How does a nanobody grip a surface where oily and charged groups lie side by side? The site on this DUF6504 domain-containing protein from Arthrobacter mobilis consists of strands and a short loop, with aromatic rings set among acidic and basic side chains. A binder has to cover nonpolar surface without stranding charges or backbone groups that would otherwise bond to water.

The target sequence is: MTAMMQETTTAALDEPAEIRFGARGEPLAVRWRDRVWPVAGEVQHWFGRRPWWKAGLPGGRGRASLVETEFWRLPVRAAATSPLRTLELCRDPRTEGWRLAKVTDAA

The starting nanobody is: DVQLQASGGGSVQAGGSLRLSCVASQNLPIGYRLGWYRQVPGSQRERVALIAAGKTYYAGSVEGRFTISRDNAKNSIYLQMNNLKPEDSAVYYCRAENNNTYWGQGTQVTVSS

The two are predicted to dock like this:
């Protein structure tokens, strides 16, 4: 089967989210914009460097610093028959909360 | 709820070593994300070391000098700190997280030149 004519859409975001983990540390669901998104496939987990804005610099302008950041990429769907979405989340070093950084929808 | 108690801080000369301990009030299954963080007054708390999903991670400033470990039989998390530098002076906090986050009360490390 060819993947021609299949498109994904990717949106860059920066929004709060929550990840619910199971007893073995596996992500089970994401809560985002007051909705729950069950994880529905293989997950990816890695650490990478990401710029984070640092407030309070002279002149009122923030400056980003590269910080080793924890990432998850989670395939989710609202229901068993729903299209798959892929959520990419990162750990905010300023708050230790999760931020939804990208959403990729399967075409 | 998990209660964490950190200890082992103290004063040491540069180049010295310290071992921090953190005792949990209950068993910490493998799924817990376990870490050590540090904070200097006026700054944000920063991650020093983490155990997550069976892997260990370190801040670049401590890599090769610090080692995080756990002892399941004692419900304990450790941070072995070698070749300490004055820049390592801070209050060190242990942390355990699954769906909730639990912090220890901190232990002071002071490294004098």
């Amino acid at each position: 089967m060819t993947a021609m004519m299949q498109e994904t859409t990717t949106a860059a975001l920066d929004e709060p989210a929550e990840i619910r983990f199971g007893a073995r540390g596996e992500p089970l669901a994401v809560r985002w914009r007051d909705r729950v998104w069950p994880v529905a496939g293989e997950v990816q987990h890695w650490f990478g460097r990401r710029p984070w804005w640092k407030a309070g610099l002279p002149g009122g302008r923030g400056r980003a610093s590269l910080v080793e950041t924890e990432f998850w990429r989670l395939p989710v769907r609202a229901a068993a028959t729903s299209p798959l979405r892929t959520l990419e989340l990162c750990r905010d070093p300023r708050t230790e909360g999760w931020r939804l950084a990208k959403v990729t929808d399967a075409a | 709820d998990v209660q964490l108690q950190a200890s082992g801080g103290g004063s040491v000369q540069a180049g010295g070593s310290l071992r921090l301990s953190c005792v949990a009030s209950q068993n910490l299954p493998i799924g817990y994300r376990l870490g050590w963080y540090r904070q200097v007054p006026g700054s944000q708390r920063e991650r020093v070391a983490l155990i997550a999903a069976g892997k260990t991670y370190y801040a670049g400033s401590v890599e090769g000098r610090f080692t995080i470990s756990r002892d399941n039989a004692k419900n304990s998390i450790y941070l072995q700190m070698n070749n300490l530098k004055p820049e390592d002076s801070a209050v060190y906090y242990c942390r355990a997280e699954n769906n909730n986050t639990y912090w220890g009360q901190g232990t002071q490390v002071t490294v004098s030149s």

All structures and binding effects described here are predicted by computation, and none is measured. Residues are numbered sequentially along each chain, with no antibody numbering scheme. Each design is made from, and compared with, the best one so far, called the incumbent.

What happens when CDR3 takes the mutation N98G? The design scores below the incumbent. The binder's Asn98 only grazes target Phe21, yet with glycine the complex has no reliable predicted pose. Added flexibility in the loop may matter more than that faint contact.

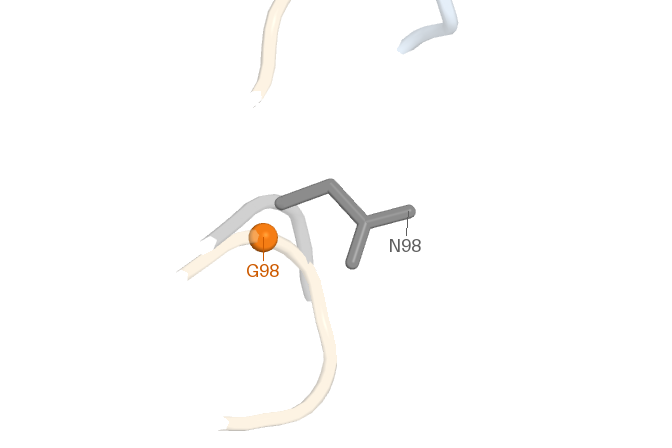
N98G has no target residue near enough to draw; in the close-ups, old side chains are gray, new ones orange and target residues blue. Dashes in these pictures mark polar contacts in a single prediction; a bond that most other predictions lack is treated as absent in the text.

How do Y58L in CDR2 and R95G in CDR3 fare together? They score below the incumbent. The binder's Tyr58 hardly reaches target Glu68, whereas its Arg95 forms a salt bridge with target Glu96, near the like-charged target Arg91. The variant has no dependable pose. Losing the bridge is a plausible cause, but the two mutations cannot be separated.

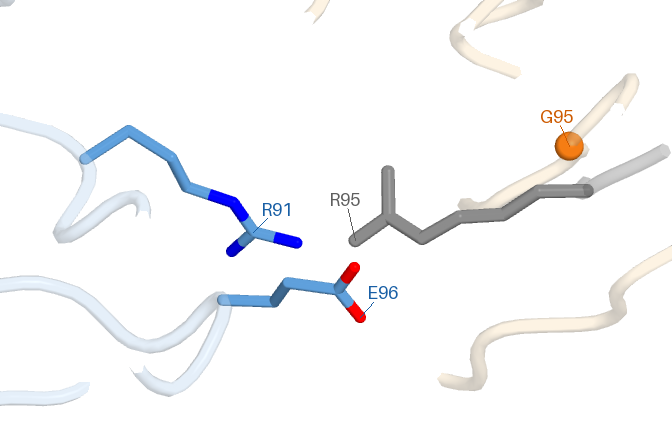
R95G is shown with target Arg91 and Glu96.

What does N99Y do in CDR3? It scores far below the incumbent. The binder's Asn99 rests against target Arg20 and hydrogen-bonds to the backbone of target Phe21. With tyrosine, the binder cannot be placed with confidence. A long ring is probably a poor substitute for a short amide so close to a strand.

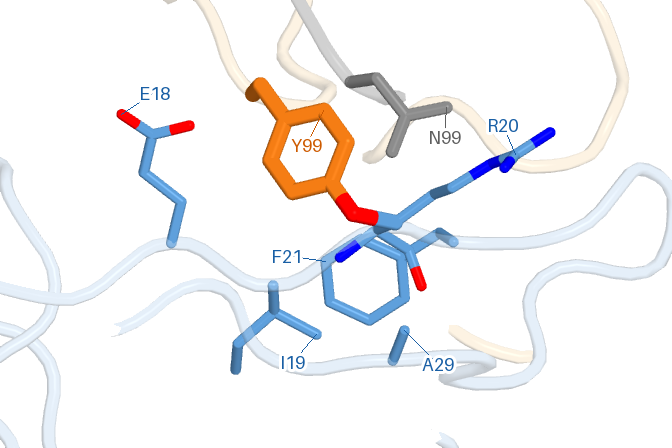
N99Y is shown with target Glu18, Ile19, Arg20, Phe21 and Ala29.

What about G31Y in CDR1 with N99D? This design lands far below the incumbent, with an uncertain pose. The binder's Gly31 makes a backbone-to-backbone hydrogen bond with target Ala23, an approach that a ring could obstruct. Aspartate keeps the size of the binder's Asn99 but cannot donate a side-chain hydrogen bond. Either change could be responsible.

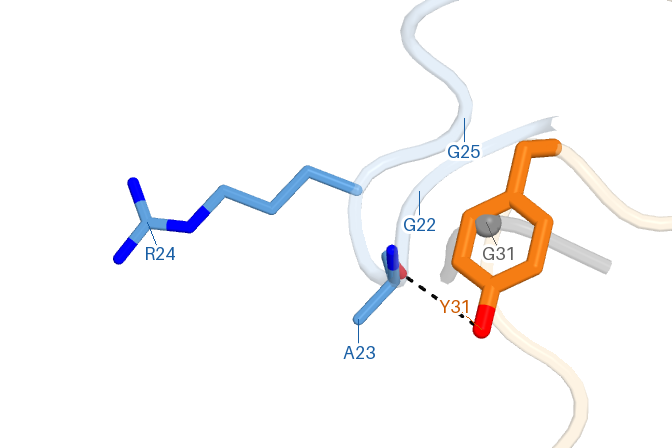
G31Y is shown with target Gly22, Ala23, Arg24 and Gly25.

How does the binder respond to A59I in CDR2 and T101E in CDR3? The design scores level with the incumbent, which stays. The binder's Ala59 just brushes target Glu68, while Ile59, Thr101 and Glu101 have no lasting target contact. A hydrogen bond appears from binder Arg47 to the backbone of target Glu68, without evident benefit. Both positions seem peripheral.

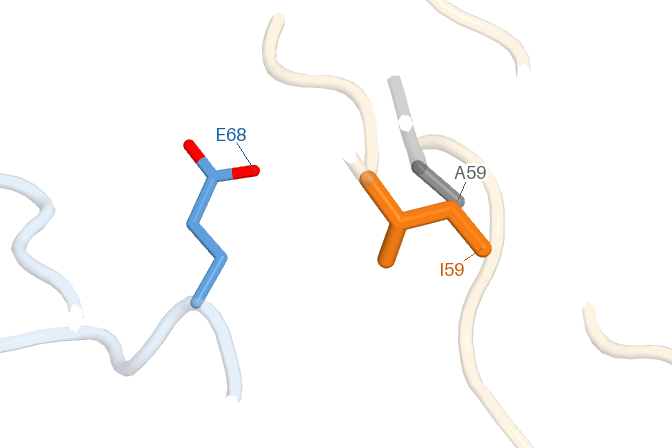
A59I is shown with target Glu68.

What follows from R33Y in CDR1? The design scores far below the incumbent. The binder's Arg33 forms a salt bridge with target Glu70, despite lying near target Arg91. Tyrosine has no positive charge to offer, and the predicted pose becomes unreliable. The bridge appears to be worth more than the nearby repulsion costs.

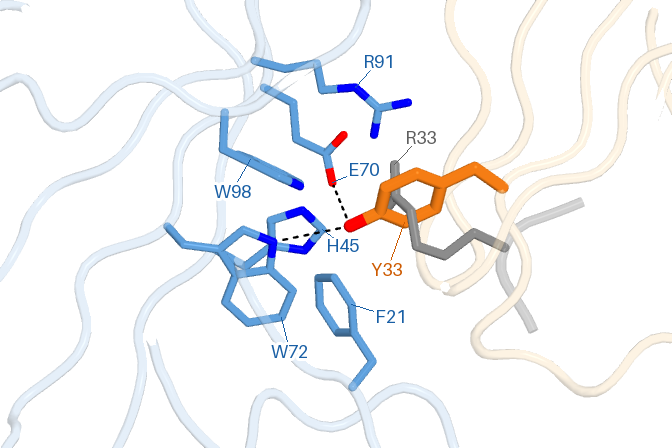
R33Y is shown with target Phe21, His45, Glu70, Trp72, Arg91 and Trp98.

How does N98L in CDR3 compare? It scores above the incumbent and is carried forward. Where asparagine made a glancing contact, the binder's Leu98 sits against target Phe21 and Ala23. Both are nonpolar, so leucine likely covers them without the cost of stripping water from an amide. Binder Arg47 also gains a hydrogen bond to the backbone of target Glu68.

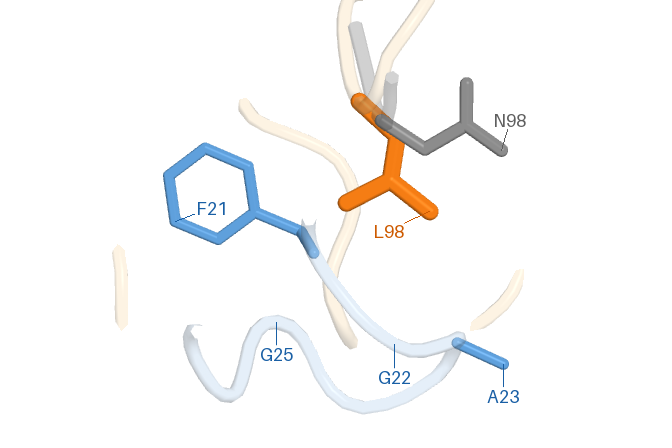
N98L is shown with target Phe21, Gly22, Ala23 and Gly25.

What does L98Y make of that patch? It scores below the incumbent. The binder's Tyr98 lies against target Gly22 and Ala23, giving up leucine's contact with Phe21. Its neighbor Asn99 loses both its packing and its hydrogen bond with target Phe21, which suggests that the ring shifts the loop.

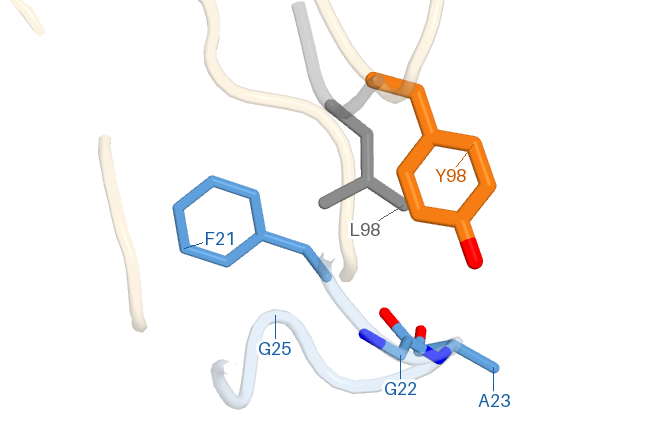
L98Y is shown with target Phe21, Gly22, Ala23 and Gly25.

What is the effect of N99G, next door? The design scores far below the incumbent. Glycine removes the side chain with which the binder's Asn99 touches target Phe21 and bonds to its backbone, and no trustworthy pose emerges. Since tyrosine also fares poorly here, the position seems to need a particular polar fit.

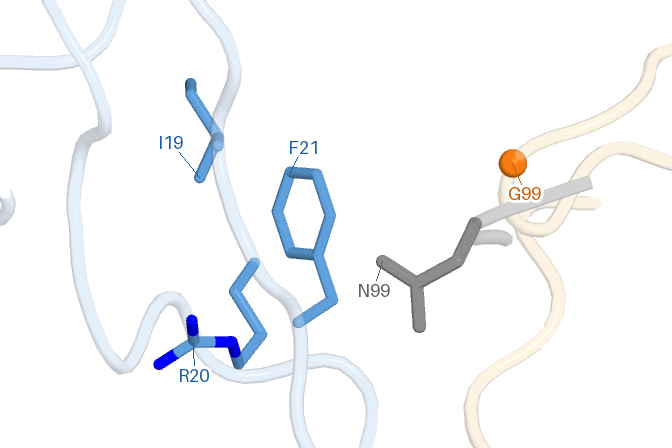
N99G is shown with target Ile19, Arg20 and Phe21.

Where does Y57W in CDR2 leave the design? It scores below the incumbent. The binder's Tyr57 touches target Phe47 and Glu68, but tryptophan keeps only Glu68. Binder Lys55 gains a hydrogen bond to the backbone of target His45, while binder Asn99 stops packing against target Phe21. The broader ring apparently fits this spot less well.

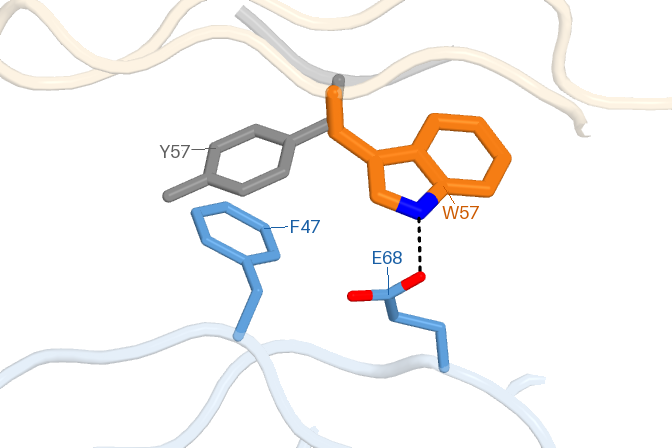
Y57W is shown with target Phe47 and Glu68.

And Y57R at the same position? This design scores above the incumbent and replaces it. The binder's Arg57 keeps the contact with target Phe47 and adds a salt bridge with Glu68. Arginine plausibly suits both, having a hydrocarbon stem for the ring and a charged tip for the acid. Binder Ala53 now touches target His45, and binder Lys55 hydrogen-bonds to that histidine and leans on Phe47, although binder Arg47 loses its backbone bond to Glu68.

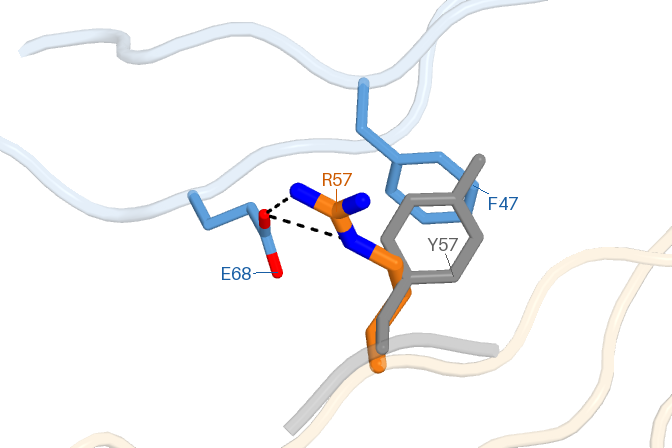
Y57R is shown with target Phe47 and Glu68.

What do G31I and R33H do together in CDR1? They score far below the incumbent, and the pose is in doubt. Isoleucine adds a branched side chain where the binder's Gly31 meets the backbone of target Ala23. Histidine, shorter than arginine and mostly neutral, is unlikely to sustain the bridge to target Glu70. Their separate effects are unknown.

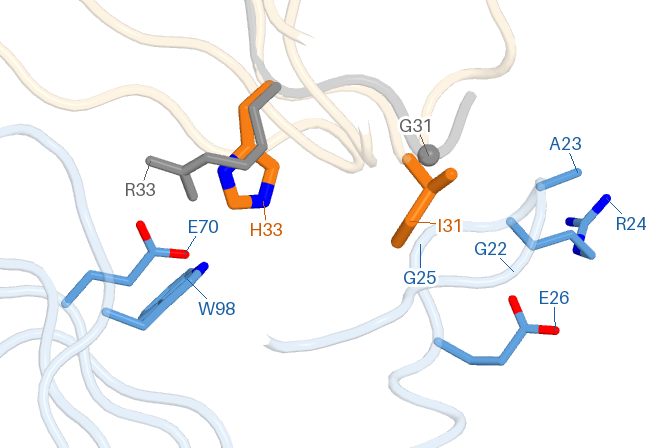
G31I and R33H are laid onto the earlier design's pose, with target Gly22, Ala23, Arg24, Gly25, Glu26, Glu70 and Trp98.

How does L98Y behave with Arg57 now in the binder? It scores far below the incumbent. The binder's Tyr98 trades leucine's packing against target Phe21 for contact with Gly22 and hydrogen bonds to both residues' backbones. Binder Ala53 reaches target Trp72, but binder Pro29 leaves target Ala23 and binder Asn99 leaves target Arg20. New hydrogen bonds need not pay for disturbed packing.

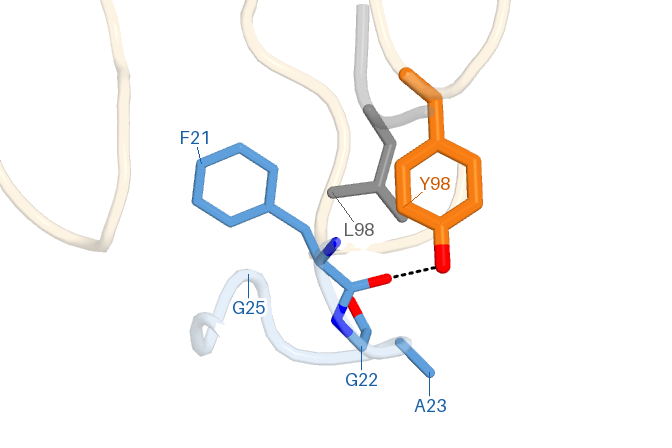
L98Y is shown with target Phe21, Gly22, Ala23 and Gly25.

What comes of A52V and A53L in CDR2? The pair scores above the incumbent, and both mutations are kept. The binder's Ala52 scarcely meets target His45 and Glu70, whereas Val52 nestles against His45 and Phe47. The binder's Leu53 extends alanine's contact with target His45 to Gly25 and Trp72, and binder Lys55 gains a bond to the His45 backbone. Larger aliphatic groups probably fill space among the rings, though neither mutation can be credited alone.

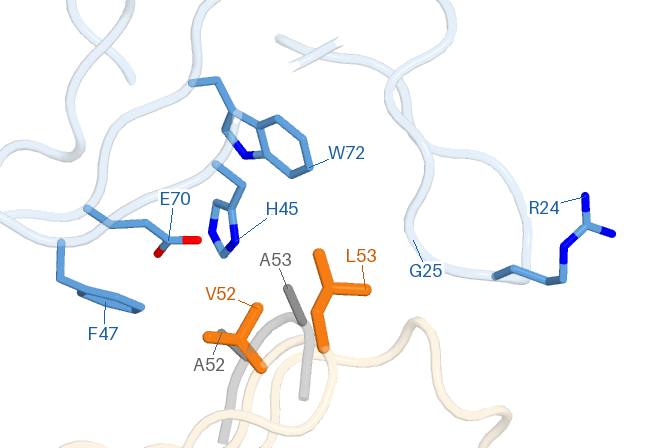
A52V and A53L are shown with target Arg24, Gly25, His45, Phe47, Glu70 and Trp72.

How does G31S play out in CDR1? It scores below the incumbent. The binder's Ser31 still hydrogen-bonds to the backbone of target Ala23 and also touches Arg24. However, binder Val52 loses target Phe47 and binder Leu53 loses target His45. Even a small side chain here may nudge CDR2 out of place.

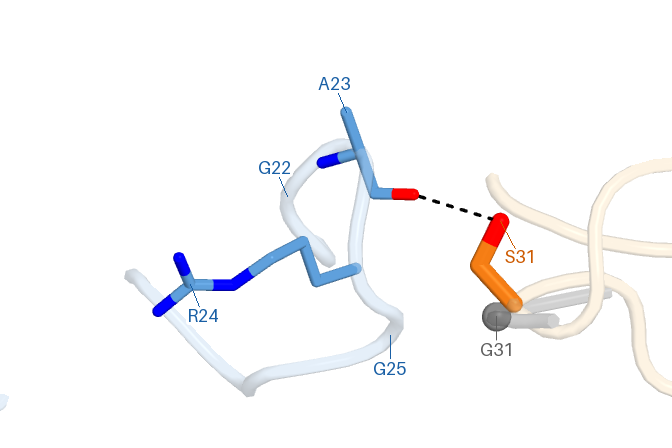
G31S is shown with target Gly22, Ala23, Arg24 and Gly25.

What does R57N change in CDR2? The design scores below the incumbent. The binder's Asn57 touches target Phe47 and Glu68 but cannot form the salt bridge. Binder Val52 and Leu53 both lose target His45, and Leu53 also loses Gly25. Arginine's charge and reach may help seat the whole loop.

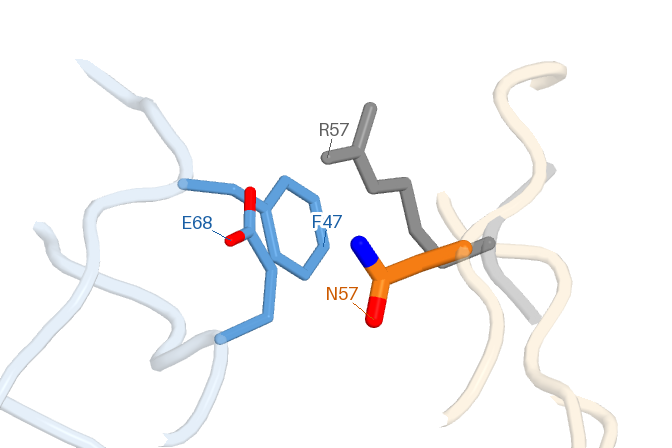
R57N is shown with target Phe47 and Glu68.

How does the combination of R33S in CDR1 and L53I in CDR2 fare? It scores far below the incumbent. The binder's Ser33 makes no stable target contact, so the bridge to Glu70 is gone. The binder's Ile53 keeps target Gly25 and Trp72 but misses His45, and framework Tyr37 loses its hydrogen bond and packing with target Glu96. The earlier R33Y result points toward the missing arginine, but isoleucine may contribute.

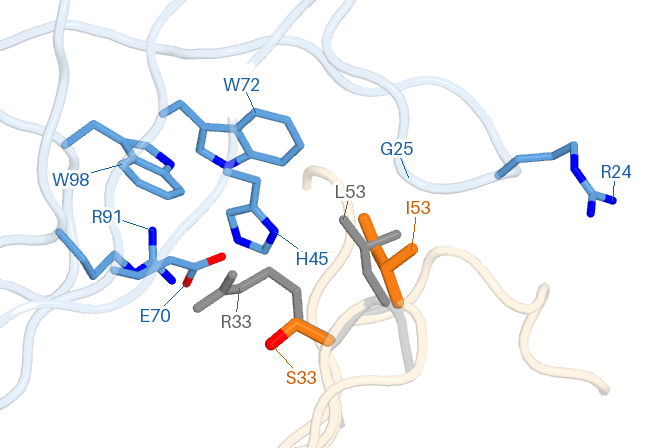
R33S and L53I are shown with target Arg24, Gly25, His45, Glu70, Trp72, Arg91 and Trp98.

What does L98F bring to CDR3? The design scores far below the incumbent. The binder's Phe98 touches target Phe21, Gly22 and Ala23, where leucine in this incumbent touches only Phe21. Meanwhile binder Leu53 and Lys55 lose their packing and backbone bond, respectively, with target His45. The contacts do not fully explain so large a drop, but as with tyrosine, a ring here seems to unsettle other parts of the interface.

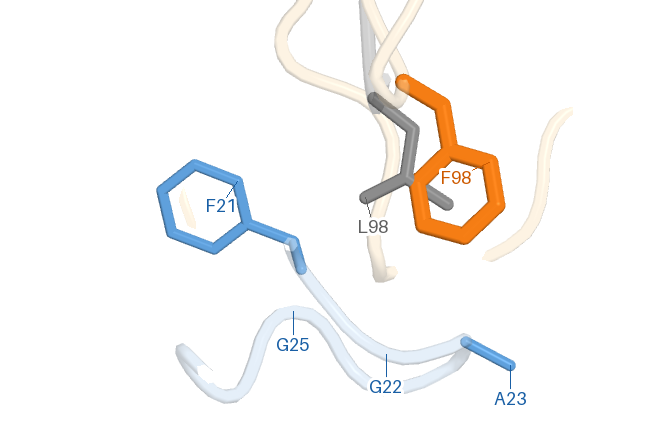
L98F is shown with target Phe21, Gly22, Ala23 and Gly25.

What does N99G do against the reworked CDR2? It scores below the incumbent. The binder's Asn99 lies against target Arg20 and Phe21 and bonds to the Phe21 backbone, while glycine holds no persistent contact. Binder Leu98 also loses target Phe21, and binder Leu53 loses target His45. The penalty is milder than before, perhaps because CDR2 now offers more support.

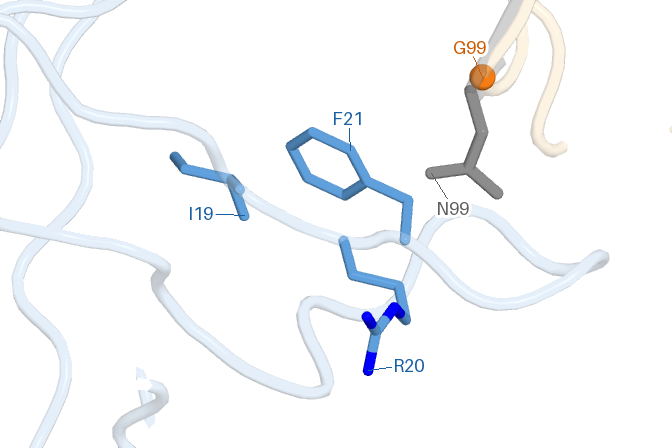
N99G is shown with target Ile19, Arg20 and Phe21.

The best design overall carries A52V, A53L, Y57R and N98L. It scores far above the starting nanobody, and its interface is predicted with confidence.

Its sequence is: DVQLQASGGGSVQAGGSLRLSCVASQNLPIGYRLGWYRQVPGSQRERVALIVLGKTRYAGSVEGRFTISRDNAKNSIYLQMNNLKPEDSAVYYCRAELNNTYWGQGTQVTVSS

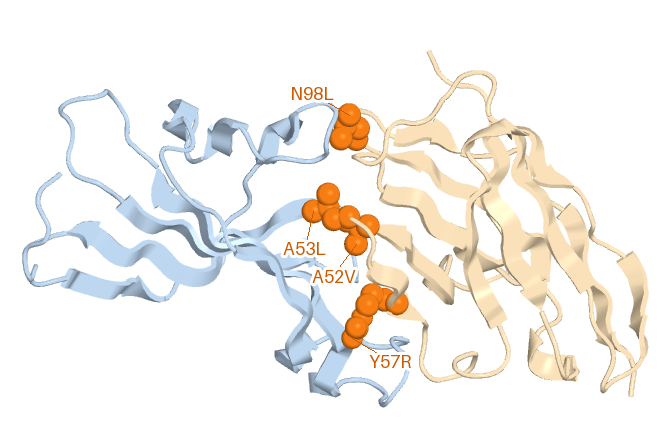
The whole final complex is shown with the target in pale blue, the binder in pale orange and the side chains that differ from the start as orange spheres.

So what does this target want from a binder? The predictions favor moderately sized aliphatic side chains against its rings: binder Leu98 on target Phe21, and binder Val52 and Leu53, as a pair, among target His45, Phe47 and Trp72. They favor long positive side chains facing its acids, with binder Arg33 at target Glu70 and binder Arg57 spanning target Phe47 and Glu68. Along the exposed backbone, they favor binder Gly31 beside target Ala23 and the short amide of binder Asn99 beside target Phe21.

The modelled interface also includes binder Tyr37 and Arg95 on target Glu96, binder Glu97 on target Arg91, binder Leu50 on target Phe47 and binder Lys55 on target His45, though none of these is tested alone. In the binder, the predictions discourage aromatic rings or glycine at 98 and 99, tryptophan or asparagine at 57, a side chain at 31 and loss of the arginine at 33. A mutation that adds contacts of its own can still lower predicted binding when others are lost across the interface.